# Fitting a minibinder to the surface of SdhE

The FAD assembly factor SdhE from Permianibacter poses a problem of mixed chemistry. At the site considered here, its helices display leucine, valine, isoleucine and methionine beside charged glutamates, while a loop offers a tyrosine and backbone groups. A binder has to cover the greasy side chains without leaving their polar neighbours cut off from both water and hydrogen-bonding partners.

Target sequence: MYENFATMIEQAEKRRLHYQCRRGMLELDVILLPYFEAMADQLDDAGIRRFAALLEEADPDLYTWLMGYGAPENPELLAAVAAIREFTLR

Starting minibinder, 92 residues: MYERFVRRLLRLFRAFVRGNGLSEEAYERFRSWLRSRPIESREDMHRAIETLETVAERYGPGSEEGRERIRFFIRLLKAYARWMVRKAEEEQ

Computed backbone of the complex, before any changes:
Amino acid sequence: MYENFATMIEQAEKRRLHYQCRRGMLELDVILLPYFEAMADQLDDAGIRRFAALLEEADPDLYTWLMGYGAPENPELLAAVAAIREFTLR
Amino acid sequence: MYERFVRRLLRLFRAFVRGNGLSEEAYERFRSWLRSRPIESREDMHRAIETLETVAERYGPGSEEGRERIRFFIRLLKAYARWMVRKAEEEQ
């Protein structure tokens, strides 16, 4: 019972984040959706939290950072951006 | 799925051209080439991305930064194409 409840919460959070990856901006969707769908089950709790924090930022900022045109000052956001860019380059 | 791939590829390349200061001729030449041939297979998608890379390199800035931006964009398009194929297979 405890394991089913914890797993249910984790899956609900991943479904919410998956929905948030759909920004309505093609340039972001093509980066975020492949990344999250491939990596969501491999991220630890800190990775999930950093990704969730990144998705709260404005689309123009996300585009700037993910395309490599600039970098966020916040170290947590920087780590999330780096992880996505490293995945995309594989 | 292939018609959607073509439309999205053209939108993404146009945005890349404008955002990175490439000549609009790069977009126009690639669009003309793509319109002259059907994209009906995964091999066609791959060939389209390779052709796009060639066009972007020809019309792009010669700087190291410019070449790195093109490289990232091409890898992005390849990752997206693989994602599209996987999603299409899941819908069957």

All structures, and the effects of every mutation, are computed predictions rather than measurements.

The binder starts out touching SdhE mainly through two helices. On helix 1, its Arg8, Arg11, Leu12 and Ala15 cover a patch formed by target Leu26, Glu27 and Val30, and its Asn20 hydrogen-bonds to target Tyr69. Helix 4 runs from that tyrosine across the nonpolar surface to target Glu37, which forms salt bridges with binder Arg86 and Lys87.

Each mutant is made from, and compared with, the best design so far, called the template. Mutations are always in the binder, and SdhE residues are marked as the target's.

## Helix 1 and the target's Leu26 patch

The complex between the target and the R8M mutant is predicted to be far less tight than the starting one. Arg8 lies against target Leu26, whereas the methionine version has no reliable placement on SdhE. Methionine ought to suit a leucine neighbour, so this contact does not explain the loss. Arg8 stays.

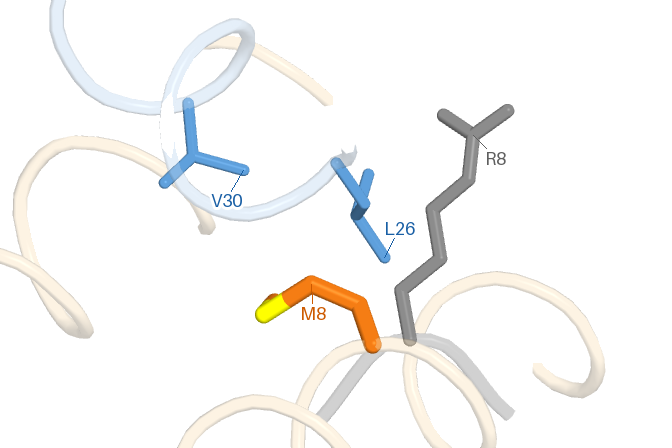
R8M beside target Leu26 and Val30, with the old side chain in gray, the new one in orange and target residues in blue. These views use one predicted model apiece and draw its polar contacts as dashes; a bond that most other predictions lack is treated as absent in the text.

In the F13V mutant, the binder's predicted hold on the target is stronger. Neither side chain at position 13 makes lasting contact with SdhE, but binder Phe16 now rests on target Met67. The smaller valine may let helix 1 settle differently, helping indirectly. This mutant becomes the template.

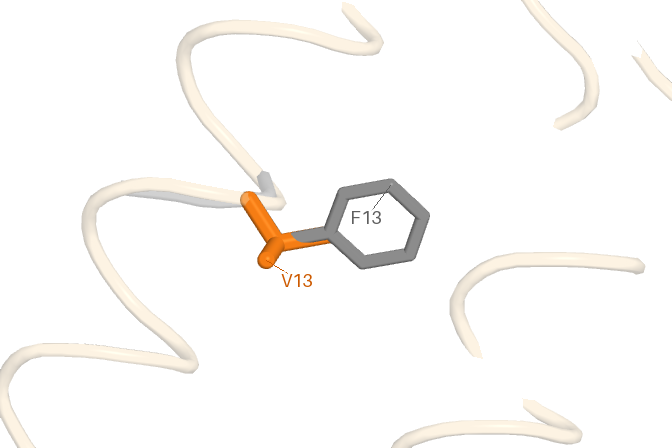
F13V, with no target residue near enough to be drawn.

## Helix 4, the Tyr69 loop and the target's C-terminus

When F72L+R75F+L76F is introduced into the template, predicted binding is greatly weakened. In the template, Phe72 sits among target Met67, Arg85, Thr88 and Leu89, Arg75 hydrogen-bonds to the backbone of target Leu89, and Leu76 meets target Val30, Ile31 and Thr88. The mutant has no dependable binding position and is discarded. All the new side chains are hydrophobic, which suggests that greasiness alone is not enough here.

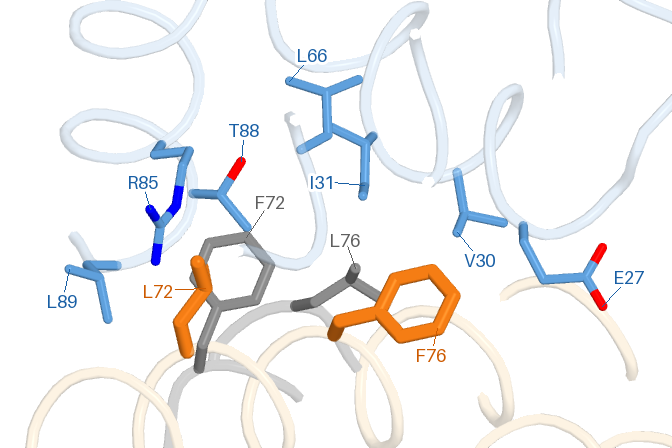
L76F and F72L with target Glu27, Val30, Ile31, Leu66, Arg85, Thr88 and Leu89.

R8K+F16Y+R75Q appears highly detrimental to predicted binding. Lys8 and Tyr16 still touch target Leu26 and Met67, respectively. Gln75 stays against target Leu89 but lacks the backbone hydrogen bond, and binder Phe72 loses target Met67. Modest-looking substitutions can be costly as a group, though their shares cannot be separated. None is kept.

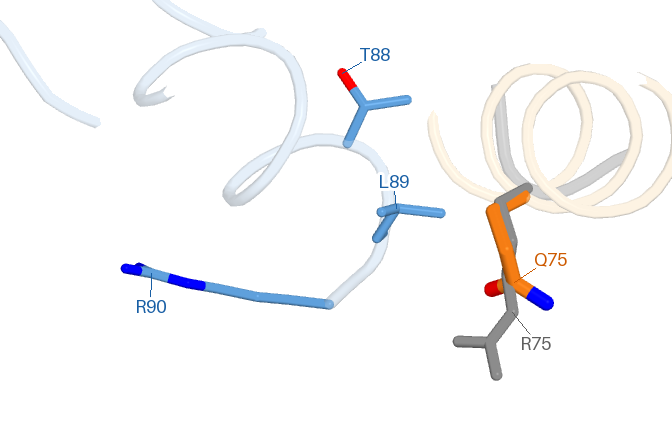
R75Q beside target Thr88, Leu89 and Arg90.

The A15G+R69H+A79S mutant is predicted to form a tighter complex than the template does. Gly15 gives up alanine's contact with target Glu27. His69 keeps arginine's packing against target Tyr69 and adds a hydrogen bond to the backbone of target Gly68. Ser79 grazes target Pro34, Phe87 and Thr88, where alanine has no persistent contact, and binder Arg75 gains a hydrogen bond to the backbone of target Arg90. The new bonds plausibly help, but no mutation is tested alone. All three are carried forward.

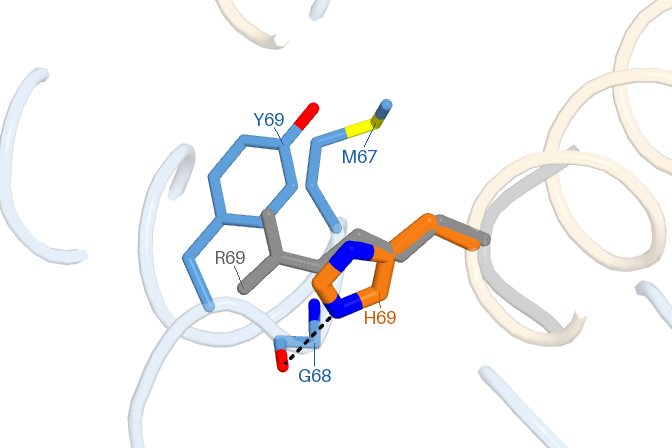
R69H beside target Met67, Gly68 and Tyr69.

In the Y80F mutant, the modelled hold on the target is weaker. Either ring lies against target Val30, yet without the hydroxyl, the hydrogen bond from binder Asn20 to target Tyr69 disappears. The hydroxyl may help position the binder's helices, although the contacts do not show how. Tyr80 is retained.

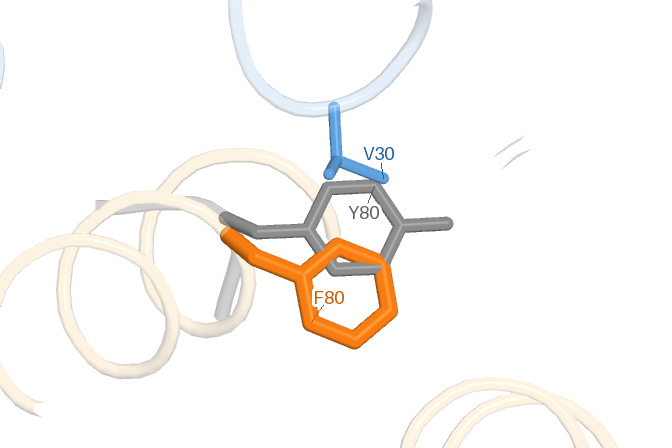
Y80F beside target Val30.

When R11Q+G19D+R75S is introduced, predicted binding improves. Gln11 preserves the contact with target Leu26. Where glycine has no lasting contact, Asp19 hydrogen-bonds to target Tyr63 and lies against target Tyr63 and Tyr69. Ser75 still touches target Leu89 but surrenders arginine's hydrogen bonds to the target backbone, while binder Phe72 now also reaches target Leu66. A carboxylate is a good partner for a tyrosine hydroxyl, making Asp19 a plausible but unproven contributor. All three mutations enter the template.

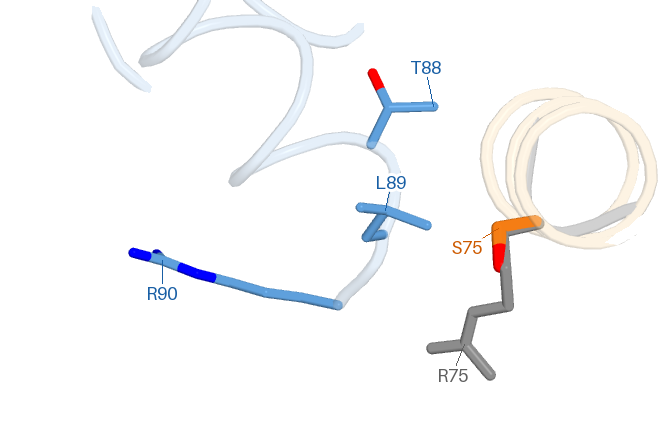
R75S beside target Thr88, Leu89 and Arg90.

R8W+H69F+S79Y appears very harmful to computed binding. The mutant has no convincing placement and is dropped. Phenylalanine cannot reproduce histidine's side-chain hydrogen bonding near target Gly68, and tyrosine may crowd the spot where Ser79 just brushes the target. Replacing Arg8 beside target Leu26 could also account for the result.

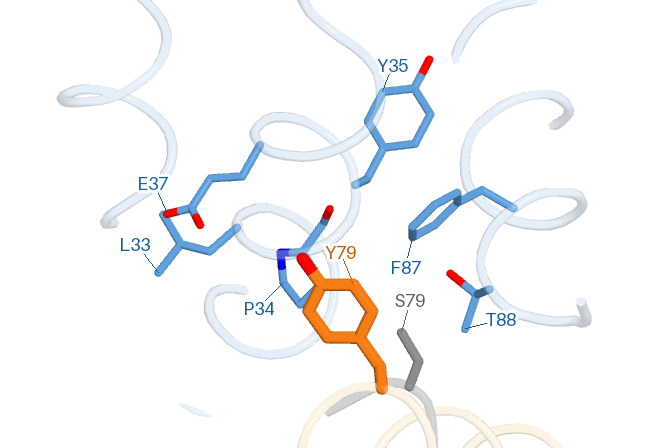
S79Y laid onto the earlier design's pose, with target Leu33, Pro34, Tyr35, Glu37, Phe87 and Thr88.

## The nonpolar surface around target Val30 and Met67

The complex with the R8L+L12D+S75N mutant is expected to be much looser than the template's. The original side chains meet target Leu26, Glu27, Val30 and Leu89, but no trustworthy arrangement emerges for their replacements. Asp12 is a reasonable suspect, since it would put a negative charge against nonpolar side chains and next to target Glu27. The template is unchanged.

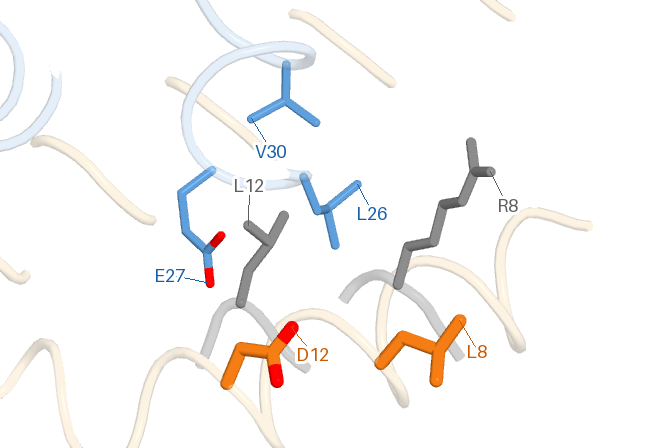
L12D and R8L laid onto the earlier design's pose, with target Leu26, Glu27 and Val30.

In the R8F+F72S+Y80I mutant, the predicted hold is far weaker. Serine is too small and polar to copy Phe72's packing among target Leu66, Met67, Arg85, Thr88 and Leu89. The side chains facing target Leu26 and Val30 change too, and the mutant's position is uncertain, so the cause remains open. It is set aside.

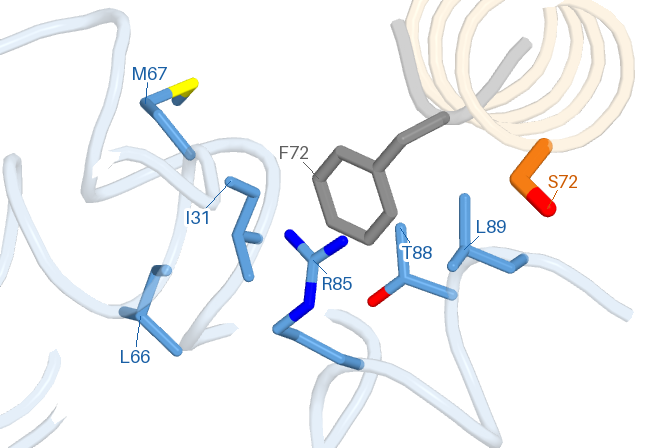
F72S with target Ile31, Leu66, Met67, Arg85, Thr88 and Leu89.

When F72L alone is introduced, predicted binding is sharply weakened. With the ring gone from between target Met67 and Leu89, the binder has no well-defined seat. Because leucine is also hydrophobic, this isolated change suggests that the pocket needs phenylalanine's size or flat aromatic shape. Phe72 stays.

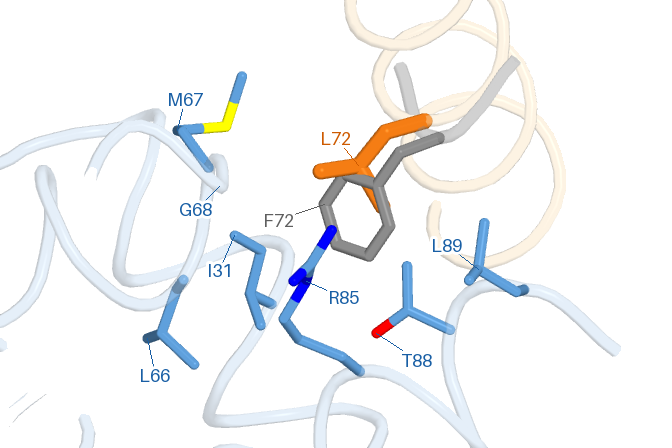
F72L with target Ile31, Leu66, Met67, Gly68, Arg85, Thr88 and Leu89.

R8W+F72V+L76F appears strongly detrimental to modelled binding. No reliable complex is available to inspect, but valine would fill even less of the Phe72 pocket than leucine does. A larger ring at neighbouring position 76 does not rescue the combination, which also removes Arg8 from target Leu26. The template stands.

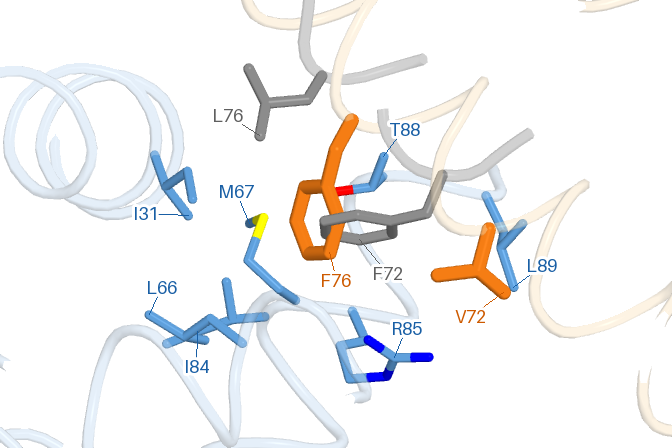
L76F and F72V with target Ile31, Leu66, Met67, Ile84, Arg85, Thr88 and Leu89.

The L76D mutant is predicted to bind far less tightly than the template. Leu76 covers target Val30, Ile31 and Thr88, whereas the aspartate version cannot be placed with confidence. Burying a carboxylate here would probably strip away its water with no opposite charge to repay the cost. Leu76 is kept.

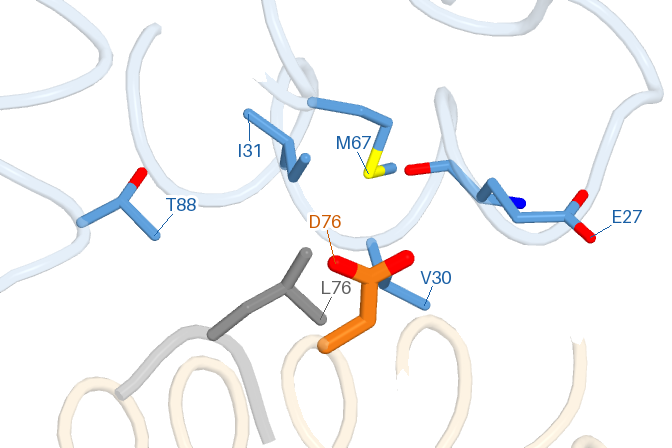
L76D with target Glu27, Val30, Ile31, Met67 and Thr88.

## The flanks and middle of the interface

In the Q11K+R82W+W83I mutant, the computed hold is much weaker. Lys11 still meets target Leu26, and Trp82 loses arginine's faint contact with target Arg90. Trp83 spans target Leu33, Pro34 and Glu37 and hydrogen-bonds to that glutamate, but Ile83 reaches only the proline. Losing the indole's broad face and NH donor is the likeliest explanation. Although binder Phe72 picks up target Ile31, the mutant is not kept.

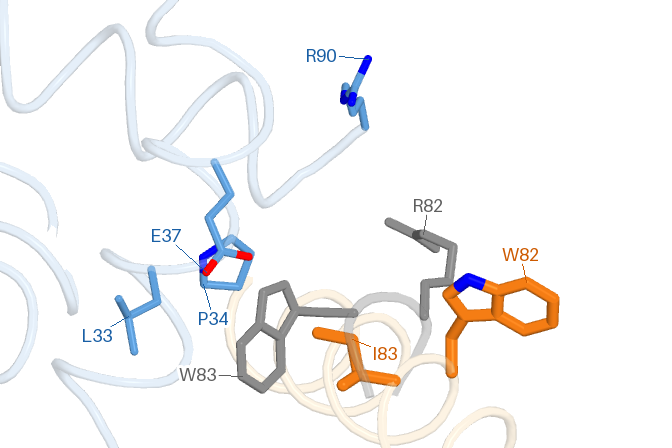
W83I and R82W with target Leu33, Pro34, Glu37 and Arg90.

When R8Q+F16T+F73P is introduced, predicted binding falls steeply. Gln8 remains on target Leu26, but Thr16 loses target Met67, and Pro73 loses phenylalanine's glancing contact with it. Binder Asp19 and Asn20 stop packing against target Tyr63 and Tyr69, respectively, and binder His69 loses its bond to target Gly68. Proline lacks a backbone NH and may distort helix 4, which would fit such scattered losses. These mutations are rejected.

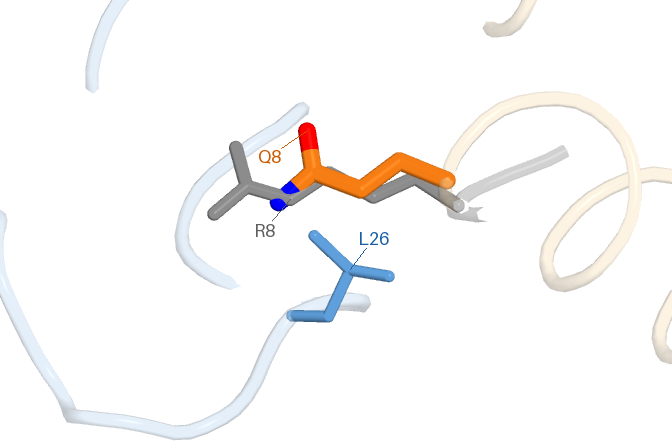
R8Q beside target Leu26.

L12V+D19P+L76F appears severely damaging to predicted binding. The mutant finds no clear position on SdhE and is not adopted. It reshapes both leucines that meet target Val30, and it exchanges the hydrogen-bonding partner of target Tyr63 for a proline that could disturb helix 1. Any of these changes might contribute.

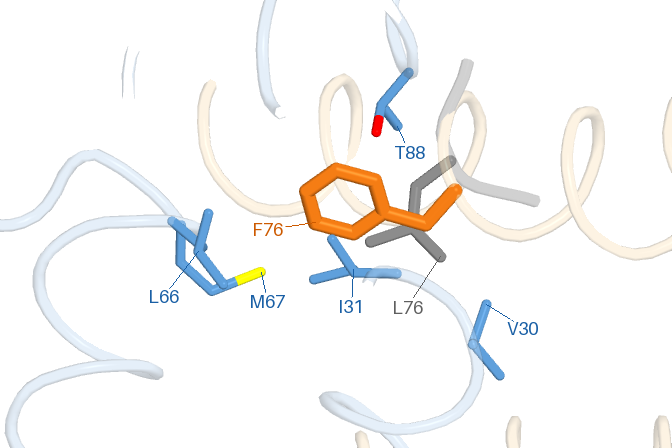
L76F with target Val30, Ile31, Leu66, Met67 and Thr88.

The complex with the R8A+L12F+L76K mutant is predicted to be far weaker than the template's. Its geometry is unreliable, so only the old contacts offer guidance. Alanine would cover less of target Leu26, phenylalanine might crowd the same patch, and lysine would bring charge to target Val30 and Ile31. The result is consistent with a need for a nonpolar residue at position 76, and the template is retained.

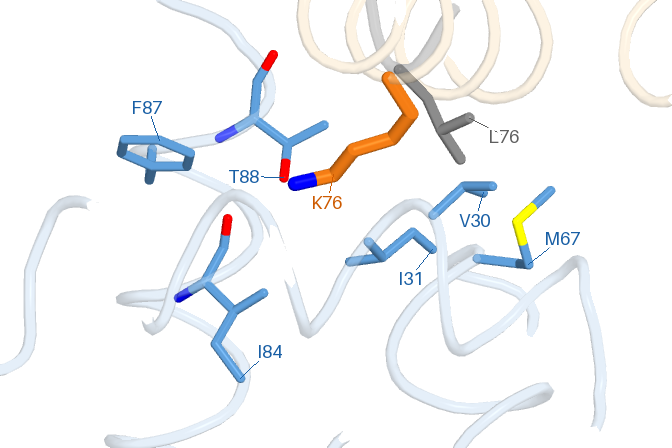
L76K laid onto the earlier design's pose, with target Val30, Ile31, Met67, Ile84, Phe87 and Thr88.

## The whole interface

The best design carries F13V, A15G+R69H+A79S and R11Q+G19D+R75S. It is predicted to bind far better than the starting design, and its interface is modelled with confidence.

Final sequence: MYERFVRRLLQLVRGFVRDNGLSEEAYERFRSWLRSRPIESREDMHRAIETLETVAERYGPGSEEGREHIRFFISLLKSYARWMVRKAEEEQ

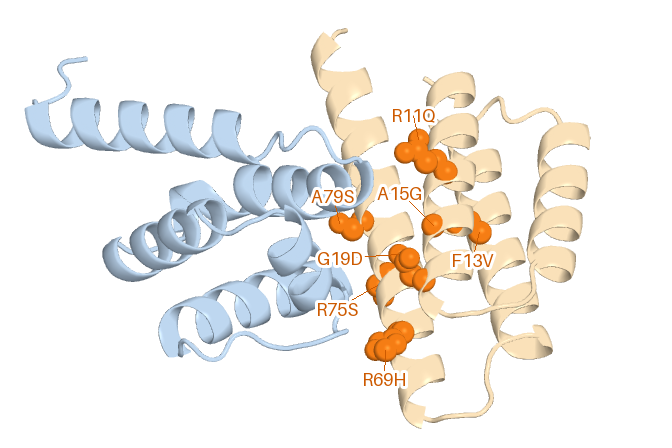
The final complex, with the target in pale blue, the binder in pale orange and side chains that differ from the start as orange spheres.

The predictions favor a closely fitted nonpolar centre: phenylalanine at binder position 72, against target Leu66, Met67 and the C-terminal helix, and leucine at 76, over target Val30 and Ile31. Single mutations support both choices. They also support keeping Arg8 and Tyr80, for reasons that direct contacts leave unclear, and a valine in place of phenylalanine at position 13, off the contact surface.

Evidence for the surrounding positions comes from combined mutations and is less certain. It favors Leu12 on the target's Leu26 patch, Phe16 on target Met67, and Trp83 across target Leu33, Pro34 and Glu37. Near target Tyr63, Gly68 and Tyr69, the preferred design uses hydrogen-bonding side chains, namely binder Asp19, His69 and Asn20. Positions 11 and 75 can do without arginine.

The predictions argue against shrinking Phe72 or placing an acid at position 76. More tentatively, they disfavor lysine or phenylalanine at 76, an acid at 12, a bulky ring at 79 and prolines in the contacting helices.